Substitutions in a minibinder against a Hymenobacter sorting domain protein

The target is a secretion system C-terminal sorting domain-containing protein from Hymenobacter sp. DG25B, possibly just one domain of it. The site consists mostly of strands and loops, which a 79-residue minibinder initially meets with its second and third helices.

Target sequence: MVSSYDSYNNHLGTTFADWKNNIWATTAGTSYQLSYTDNAEIKSRIYKLFNVAANQFVNKTKTYYKDFAAVILAAKNTQQLNKLLQLAPNPASDQIIFKLAGLPMHELLTVEVFNSLGQSIQSFRLSPQKANQGHILDVSNLKAGVYSLRLLTSEGPITQRFVRE

Starting binder: DEKEFEKIIKSIKEVFDEAKKKLKKKSGNDKKLLKRLKKMRKETLRTLLEAFYDNGDFEAVKIIAKAAARSAKRFVENN

Predicted structure:
């Protein structure tokens, strides 16, 4: 069982294999192909499922995420910025702690939680000092699923995905 | 069917709980093995939740759940 992630820390899939005839043979799995906006927000997603008969991942659906606003700070390396945002635990039950450190910030941050459809379901302002120390997010009212946490900073948007179990 | 998905999630959690119990019995409190099993559980739950809620693919949920249960069992057997 192997999981992989891209440079934006988004899940690229999980593969299951059996040891057969001195090789690891894939038996099941999911795979995703992601494209990104200039703000490191997911623009489109291809979902693939492993087909045993074809011995390869086969396209199932493609999803377009059209409602993320473009931010002029796209020249920054958002891959490096996203690594500054840490979430734990993931998967989460009732609470998730997020911490953003390593940026010199002076202004209130806008924090948003998006569901898997790209809809904003929570939004609030947070001081950079509290973000640096770690902030507890109550997720007890969220349905089980995949979510995105976005912090809008003076350096641009910083995004990480989390799972509510 | 959301009710059936919840049953699958519960079943998978039980599979990993039993695997943890068996691994402790067989190999004691080997911290590396217990950490690897915990990671397998975490990634399995993530994969199932994505398949159901993001992908809307219940057939994939069933396939993945079977594969994950088999992986947990074999991990205990091989360690």
């Amino acid at each position: 069982m192997v999981s992989s992630y891209d440079s934006y820390n988004n899940h690229l899939g999980t593969t299951f294999a059996d040891w057969k005839n001195n090789i690891w043979a894939t038996t099941a799995g999911t795979s995703y192909q992601l494209s990104y906006t200039d703000n490191a927000e997911i623009k489109s997603r291809i979902y693939k499922l492993f087909n045993v008969a074809a011995n390869q991942f086969v396209n199932k659906t493609k999803t377009y995420y059209k409602d993320f606003a473009a931010v002029i700070l796209a020249a920054k390396n958002t891959q490096q910025l996203n690594k500054l945002l840490q979430l734990a635990p993931n998967p989460a039950s009732d609470q998730i702690i997020f911490k953003l450190a390593g940026l010199p910030m002076h202004e209130l941050l806008t924090v948003e939680v998006f569901n898997s459809l790209g809809q904003s379901i929570q939004s609030f302002r947070l001081s950079p000092q509290k973000a640096n120390q770690g902030h507890i997010l109550d997720v007890s009212n969220l349905k089980a699923g995949v979510y995105s946490l976005r912090l809008l900073t003076s350096e641009g948007p910083i995004t990480q995905r989390f799972v509510r179990e | 069917d959301e009710k059936e998905f919840e049953k699958i999630i519960k079943s998978i959690k039980e599979v990993f709980d039993e695997a943890k119990k068996k691994l402790k019995k067989k190999s004691g409190n080997d911290k590396k093995l217990l950490k690897r099993l915990k990671k397998m559980r975490k990634e399995t739950l993530r994969t199932l939740l994505e398949a159901f809620y993001d992908n809307g693919d219940f057939e994939a949920v069933k396939i993945i759940a079977k594969a994950a249960a088999r992986s947990a069992k074999r991990f205990v057997e091989n360690n």

All structures and binding outcomes here come from a prediction model, not from experiment. Each design modifies the parent, meaning the best binder so far, and substituted residues always belong to the binder.

Design 1 puts aspartate in place of Glu6, which has no steady target contact in helix 1, and glutamate in place of Lys42, which touches target Pro91 from helix 2. Is this deleterious to binding?

Result: No, it is predicted to be advantageous and becomes the parent. The binder shifts, bringing Asp6 against target Pro89 and Glu42 against target Ile136. Binder Phe5, Ile9 and Lys10 also gain contacts, so engaging helix 1 may explain the improvement.

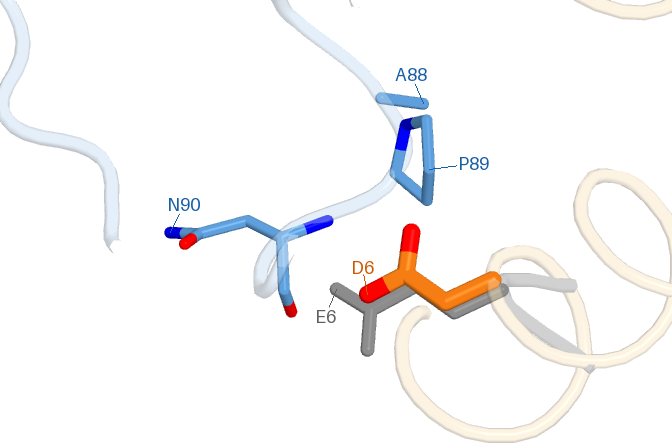
Aspartate (orange) in place of Glu6 (gray, old binder laid onto the new pose), with target Ala88, Pro89 and Asn90 (blue). Only one of the repeated predictions is pictured each time, with dashes for its possible hydrogen bonds; the text counts only contacts that most of the models share.

Design 2 puts tyrosine in place of Lys13, valine in place of Tyr53 and histidine in place of Ile64. The originals, one per helix, contact target Asp94, Gln86 and Phe16, respectively. Does this make a better binder?

Result: No, a worse one is predicted. Tyr13 meets target Pro89 and Gln95, Val53 adds target Lys99, and His64 adds target Ala28 and Gly29. Losing the salt bridges of binder Lys13 and Glu50 may outweigh these gains.

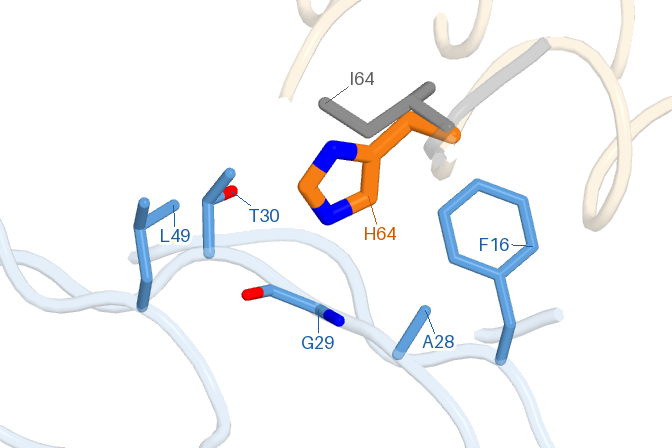
Histidine in place of Ile64, with target Phe16, Ala28 and Gly29.

Design 3 puts glutamine in place of Arg41, a helix 2 residue hydrogen-bonded to target Gln95. How does it fare against the parent?

Result: It fares better in the prediction and is carried forward. Gln41 only grazes target Gln95, but binder Ile9, Lys13 and Arg46 gain packing, suggesting that the shorter, neutral side chain lets them settle closer.

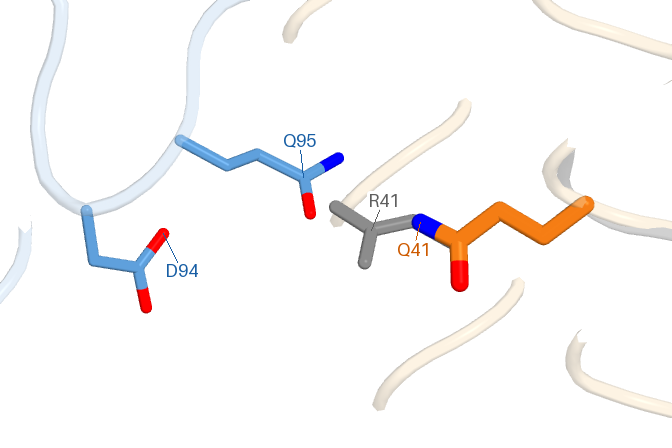
Glutamine in place of Arg41, with target Asp94 and Gln95.

Design 4 puts aspartate in place of Glu42, lysine in place of Asp54 and glutamate in place of Ala67. The originals contact target Ile136, Lys99 and Phe16, respectively. Is this deleterious?

Result: Yes, predicted binding is far worse. The binder shifts and loses helix 1 contacts, although Glu67 gains a hydrogen bond to target Thr27. Asp42 leaves target Ile136, and Lys54 trades a salt bridge for probable repulsion from target Arg45.

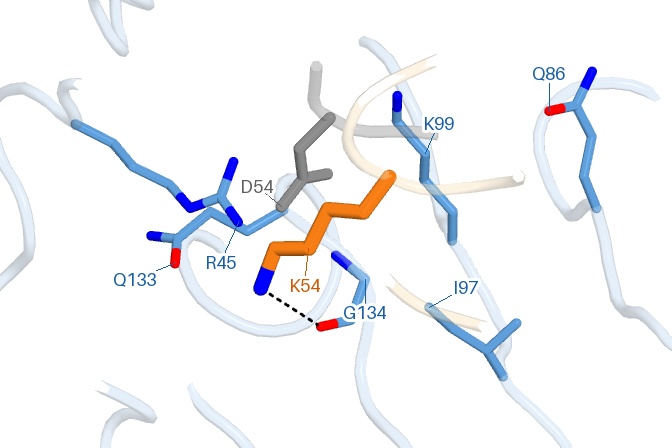
Lysine in place of Asp54, with target Arg45, Lys99 and Gln133.

Design 5 puts only tyrosine in place of Lys13, which forms a salt bridge with target Asp94 and touches target Gln95. Does this improve the binder?

Result: No, it is predicted to be worse. Tyr13 still touches target Gln95, so the lost charge pair is the likely cost.

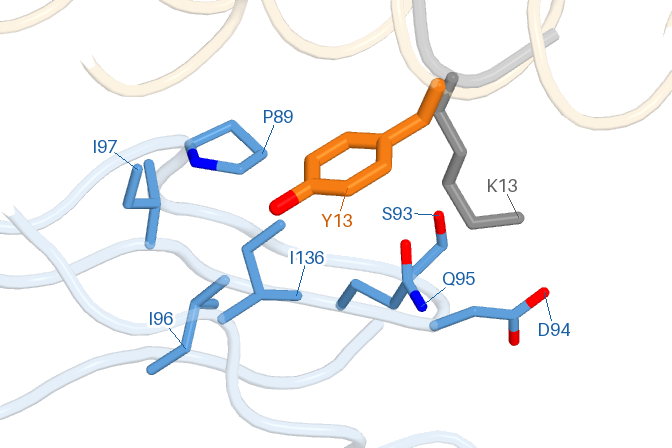
Tyrosine in place of Lys13, with target Asp94 and Gln95.

Design 6 puts glutamate in place of that same Lys13 and glutamate in place of Lys22, a helix 1 residue without steady target contact. How does it compare with the parent?

Result: It fares worse in the model. Glu13 merely brushes the target, and Glu22 has no steady contact. An acid cannot pair with target Asp94, which may contribute, though neither substitution is tested alone.

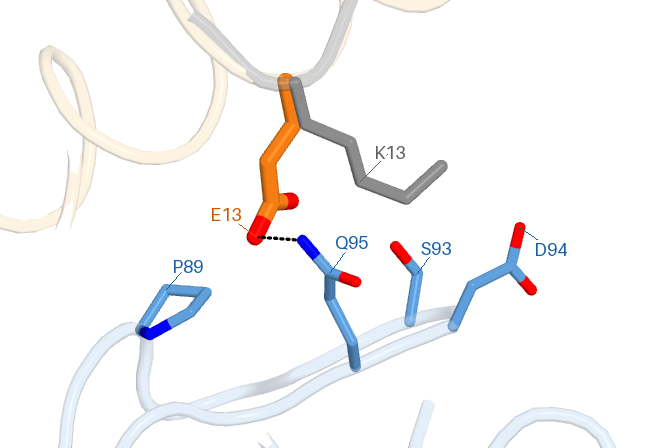
Glutamate in place of Lys13, with target Pro89, Asp94 and Gln95.

Design 7 puts phenylalanine in place of Arg46, methionine in place of Glu50 and alanine in place of Arg74. In helix 2, Arg46 hydrogen-bonds to the backbone of target Gly134, while Glu50 bonds to target His11, Tyr32 and Arg45. In helix 3, Arg74 pairs with target Asp18. Is this deleterious?

Result: Yes, severely so in the prediction. No reliable pose emerges, plausibly because nonpolar side chains cannot replace these hydrogen bonds and salt bridges.

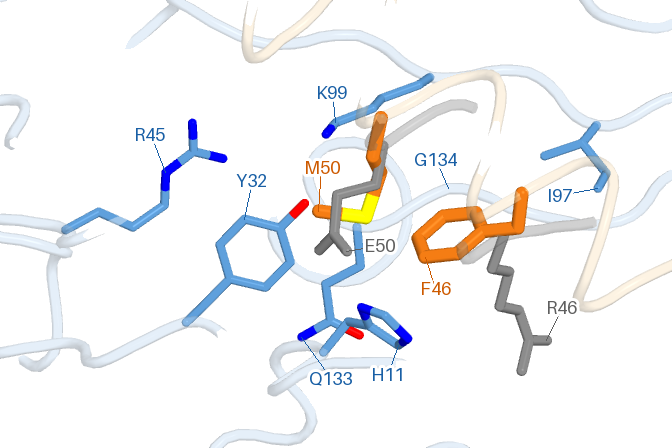
Methionine in place of Glu50 and phenylalanine in place of Arg46, with target His11, Tyr32, Arg45 and Gly134.

Design 8 puts tyrosine in place of both Asp54 and Asp57. The first pairs with target Lys99; the second, in a loop, pairs with target Lys60 and hydrogen-bonds to target Tyr47. Does this make a better binder?

Result: No, a far worse one is predicted, and the model cannot place it with confidence. Bulky neutral rings probably suit these target lysines less well than small acids do.

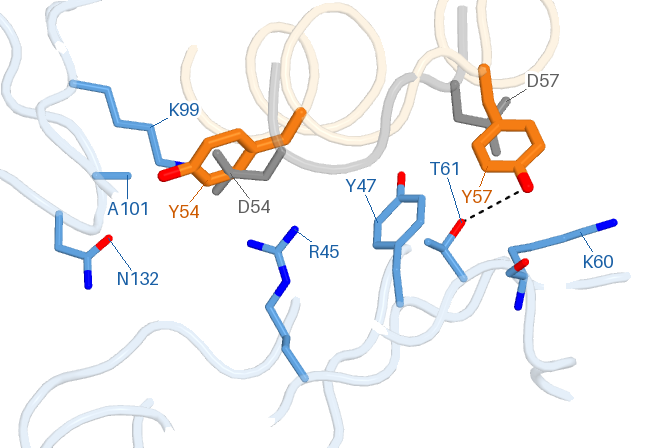
Tyrosines in place of Asp54 and Asp57, with target Tyr47, Lys60 and Lys99.

Design 9 puts alanine in place of Asp6, lysine in place of Glu50 and valine in place of Ile64. Asp6 contacts target Pro89 and Asn90, Glu50 pairs with target Arg45, and Ile64 rests on target Phe16. How does it fare?

Result: It is predicted to fare much worse. Val64 keeps its partner, but Ala6 and its helix 1 neighbors lose contacts. Lys50 still bonds to target His11 yet cannot pair with target Arg45. Either loss could matter.

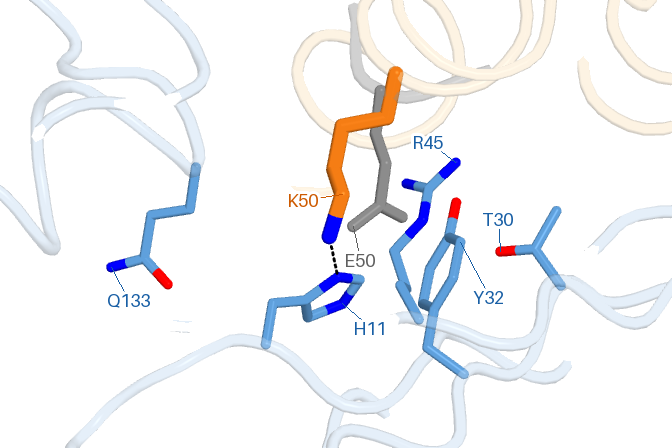
Lysine in place of Glu50, with target His11, Tyr32 and Arg45.

Design 10 puts glutamate in place of Lys13, valine in place of Thr44 and glutamate in place of Ser71. Lys13 pairs with target Asp94, while Thr44 in helix 2 and Ser71 in helix 3 only skim target Met1. Is this deleterious?

Result: No, it is predicted to be advantageous, and all three substitutions are kept. Val44 packs against target Met1. Glu71 hydrogen-bonds to that residue's backbone and lies against target Met1 and Phe16. Since Glu13 forfeits the salt bridge, the benefit probably comes from one or both of the others.

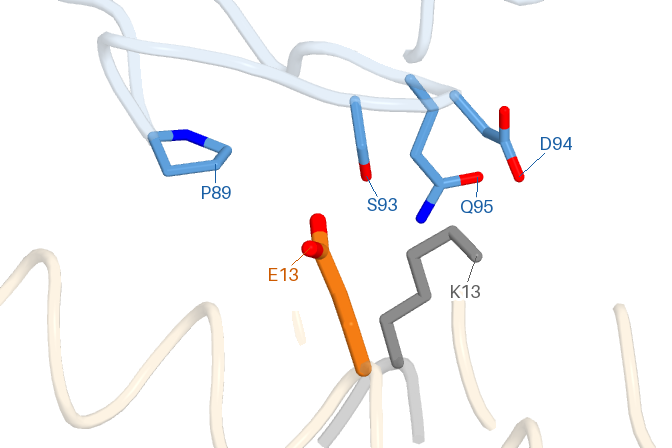
Glutamate in place of Lys13, with target Ser93, Asp94 and Gln95.

Design 11 puts glutamate in place of Lys22, phenylalanine in place of Leu34 and glutamine in place of Arg74. Only Arg74 has steady contacts, with target Asp18 and the backbone of target Ala17. Does this improve the binder?

Result: No, predicted binding is far worse. Gln74 retains only a hydrogen bond to target Asp18, so the missing charge may contribute. Glu22 and Phe34 make no steady contacts that would explain any effect of theirs.

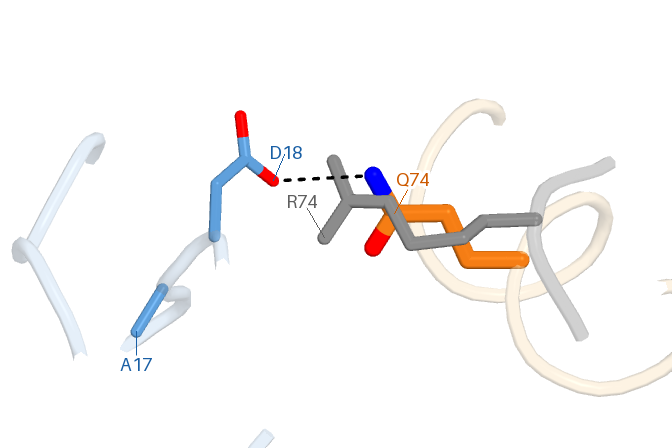
Glutamine in place of Arg74, with target Ala17 and Asp18.

Design 12 puts leucine in place of Glu13, glutamate in place of Asp54 and valine in place of Ile64. Glu13 hardly reaches the target, Asp54 pairs with target Lys99, and Ile64 touches target Phe16. How does it compare with the parent?

Result: It fares far worse in the model. Leu13 gains packing, Val64 keeps its partner, and Glu54 pairs with both target Lys99 and Arg45. However, binder Glu50 loses target Arg45 and binder Arg46 loses target Gly134, so the longer acid may disturb its neighbors' bonds.

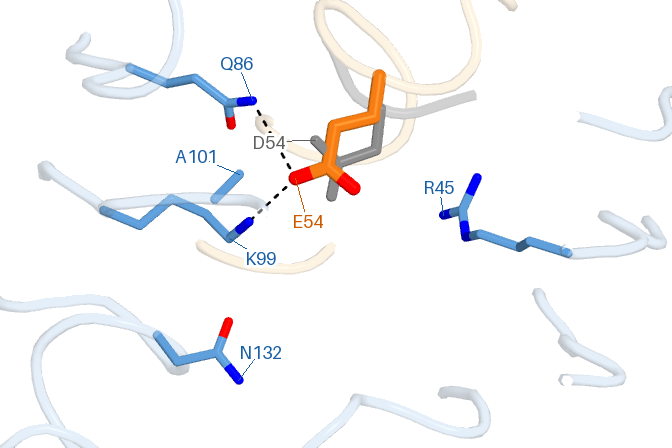
Glutamate in place of Asp54, with target Arg45, Gln86 and Lys99.

Design 13 puts phenylalanine in place of binder Leu49, which rests on target Ile97 and Lys99 from helix 2. Is this deleterious?

Result: No, it is predicted to be about neutral, and the parent stays. The ring also reaches target Gln86, Leu87 and Ala88, while binder Arg46 loses some packing. Extra bulk here appears tolerated without being useful.

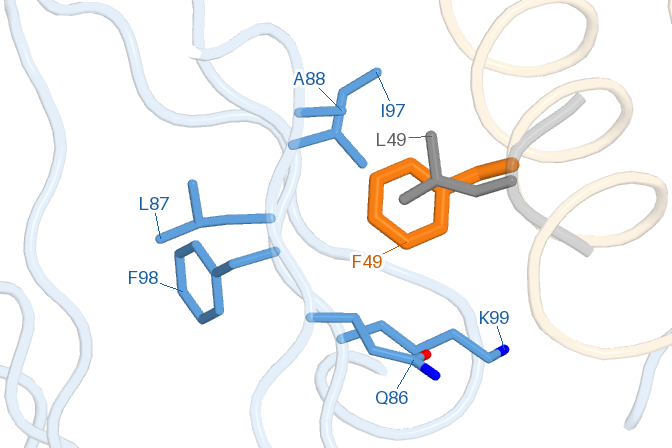
Phenylalanine in place of binder Leu49, with target Gln86, Ile97 and Lys99.

Design 14 puts only isoleucine in place of Arg74, the partner of target Ala17 and Asp18. Does this make a better binder?

Result: No, a worse one is expected. Ile74 scarcely reaches target Asp18 and makes neither polar bond, suggesting that this position benefits from a long, positive side chain.

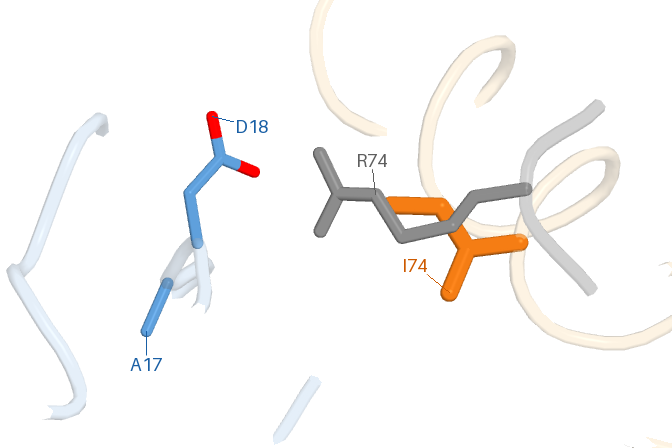
Isoleucine in place of Arg74, with target Ala17 and Asp18.

Design 15 puts glutamate in place of Arg46, which contacts target Gln133 and Gly134, and tyrosine in place of Thr47, which hydrogen-bonds to target Thr14. How does it fare?

Result: It is predicted to fare far worse, with no dependable pose. Glutamate cannot donate arginine's hydrogen bond, and tyrosine may crowd the space that threonine occupies.

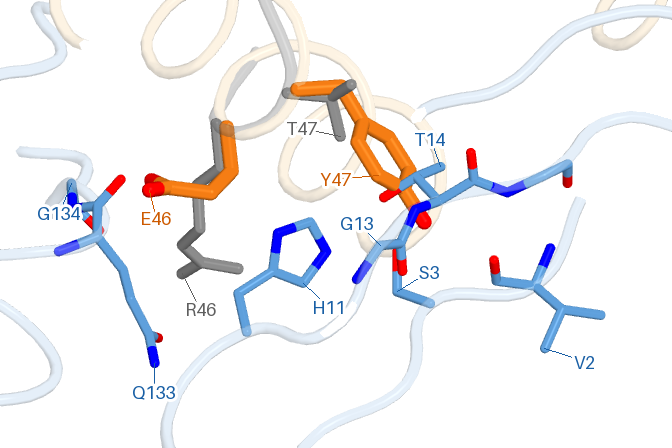
Tyrosine in place of Thr47 and glutamate in place of Arg46, laid onto the parent's pose, with target Thr14, Gln133 and Gly134.

Design 16 puts tyrosine in place of Lys10, which touches target Pro89 and bonds to the backbone of target Pro91, and glycine in place of Glu42, which lies against target Ile136. Is this deleterious?

Result: Yes, strongly so in the prediction. Tyr10 has no steady contact, and Gly42 makes only glancing ones. Helix 1 moves toward target Val146 and Arg161, suggesting that one or both original side chains help hold the pose.

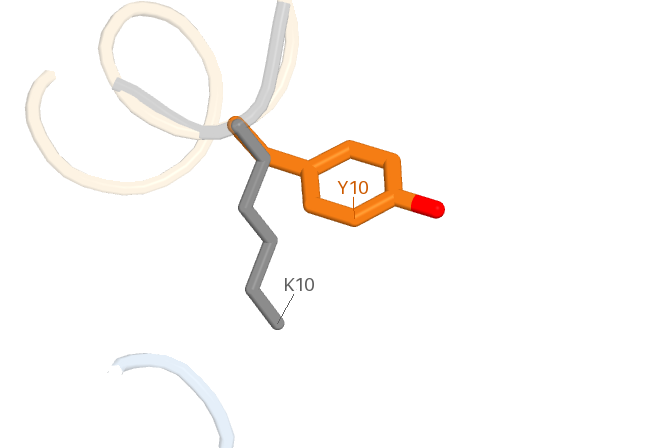
Tyrosine in place of Lys10, with the old binder laid onto the new pose and no target residue near enough to draw.

The best overall is design 10, predicted to bind far better than the start through a confidently modelled interface. It carries Asp6 and Glu42 from design 1, Gln41 from design 3, and its own Glu13, Val44 and Glu71.

Final binder: DEKEFDKIIKSIEEVFDEAKKKLKKKSGNDKKLLKRLKKMQEEVLRTLLEAFYDNGDFEAVKIIAKAAAREAKRFVENN

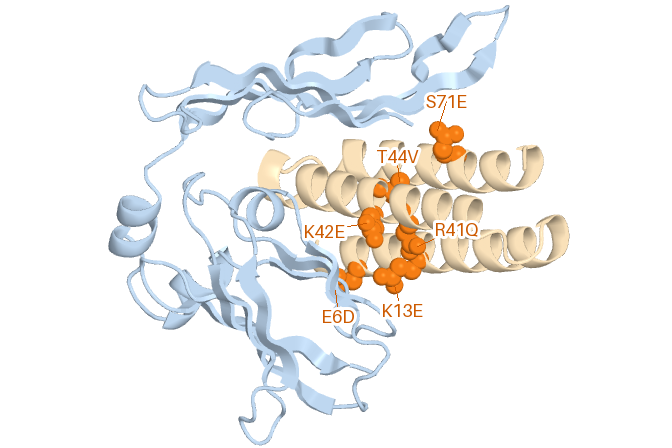
The final complex, with the target pale blue, the binder pale orange and side chains that differ from the start as orange spheres.

The predictions favor a polar center on the binder: Glu50 for target His11, Tyr32 and Arg45, short acids at 54 and 57 for target Lys99 and Lys60, Arg46 for the backbone of target Gly134, and compact Thr47 for target Thr14. At binder position 49, leucine and phenylalanine serve about equally.

On one flank, they favor helix 1 lying against target Ala88 and Pro89, as it does with binder Asp6, Lys10, Gln41 and Glu42. On the other, they favor nonpolar binder Ile64, Ala67 and Ala68 around target Phe16, binder Val44 and Glu71 at target Met1, and positive binder Arg74 at target Asp18.

They disfavor reversing charges or introducing aromatic rings in the polar center, removing the charge at binder position 74, and adding contacts that disturb the bonds of binder Glu50. Most substitutions come in groups, so the evidence for individual positions is firmest at 13, 41, 49 and 74, each also changed alone.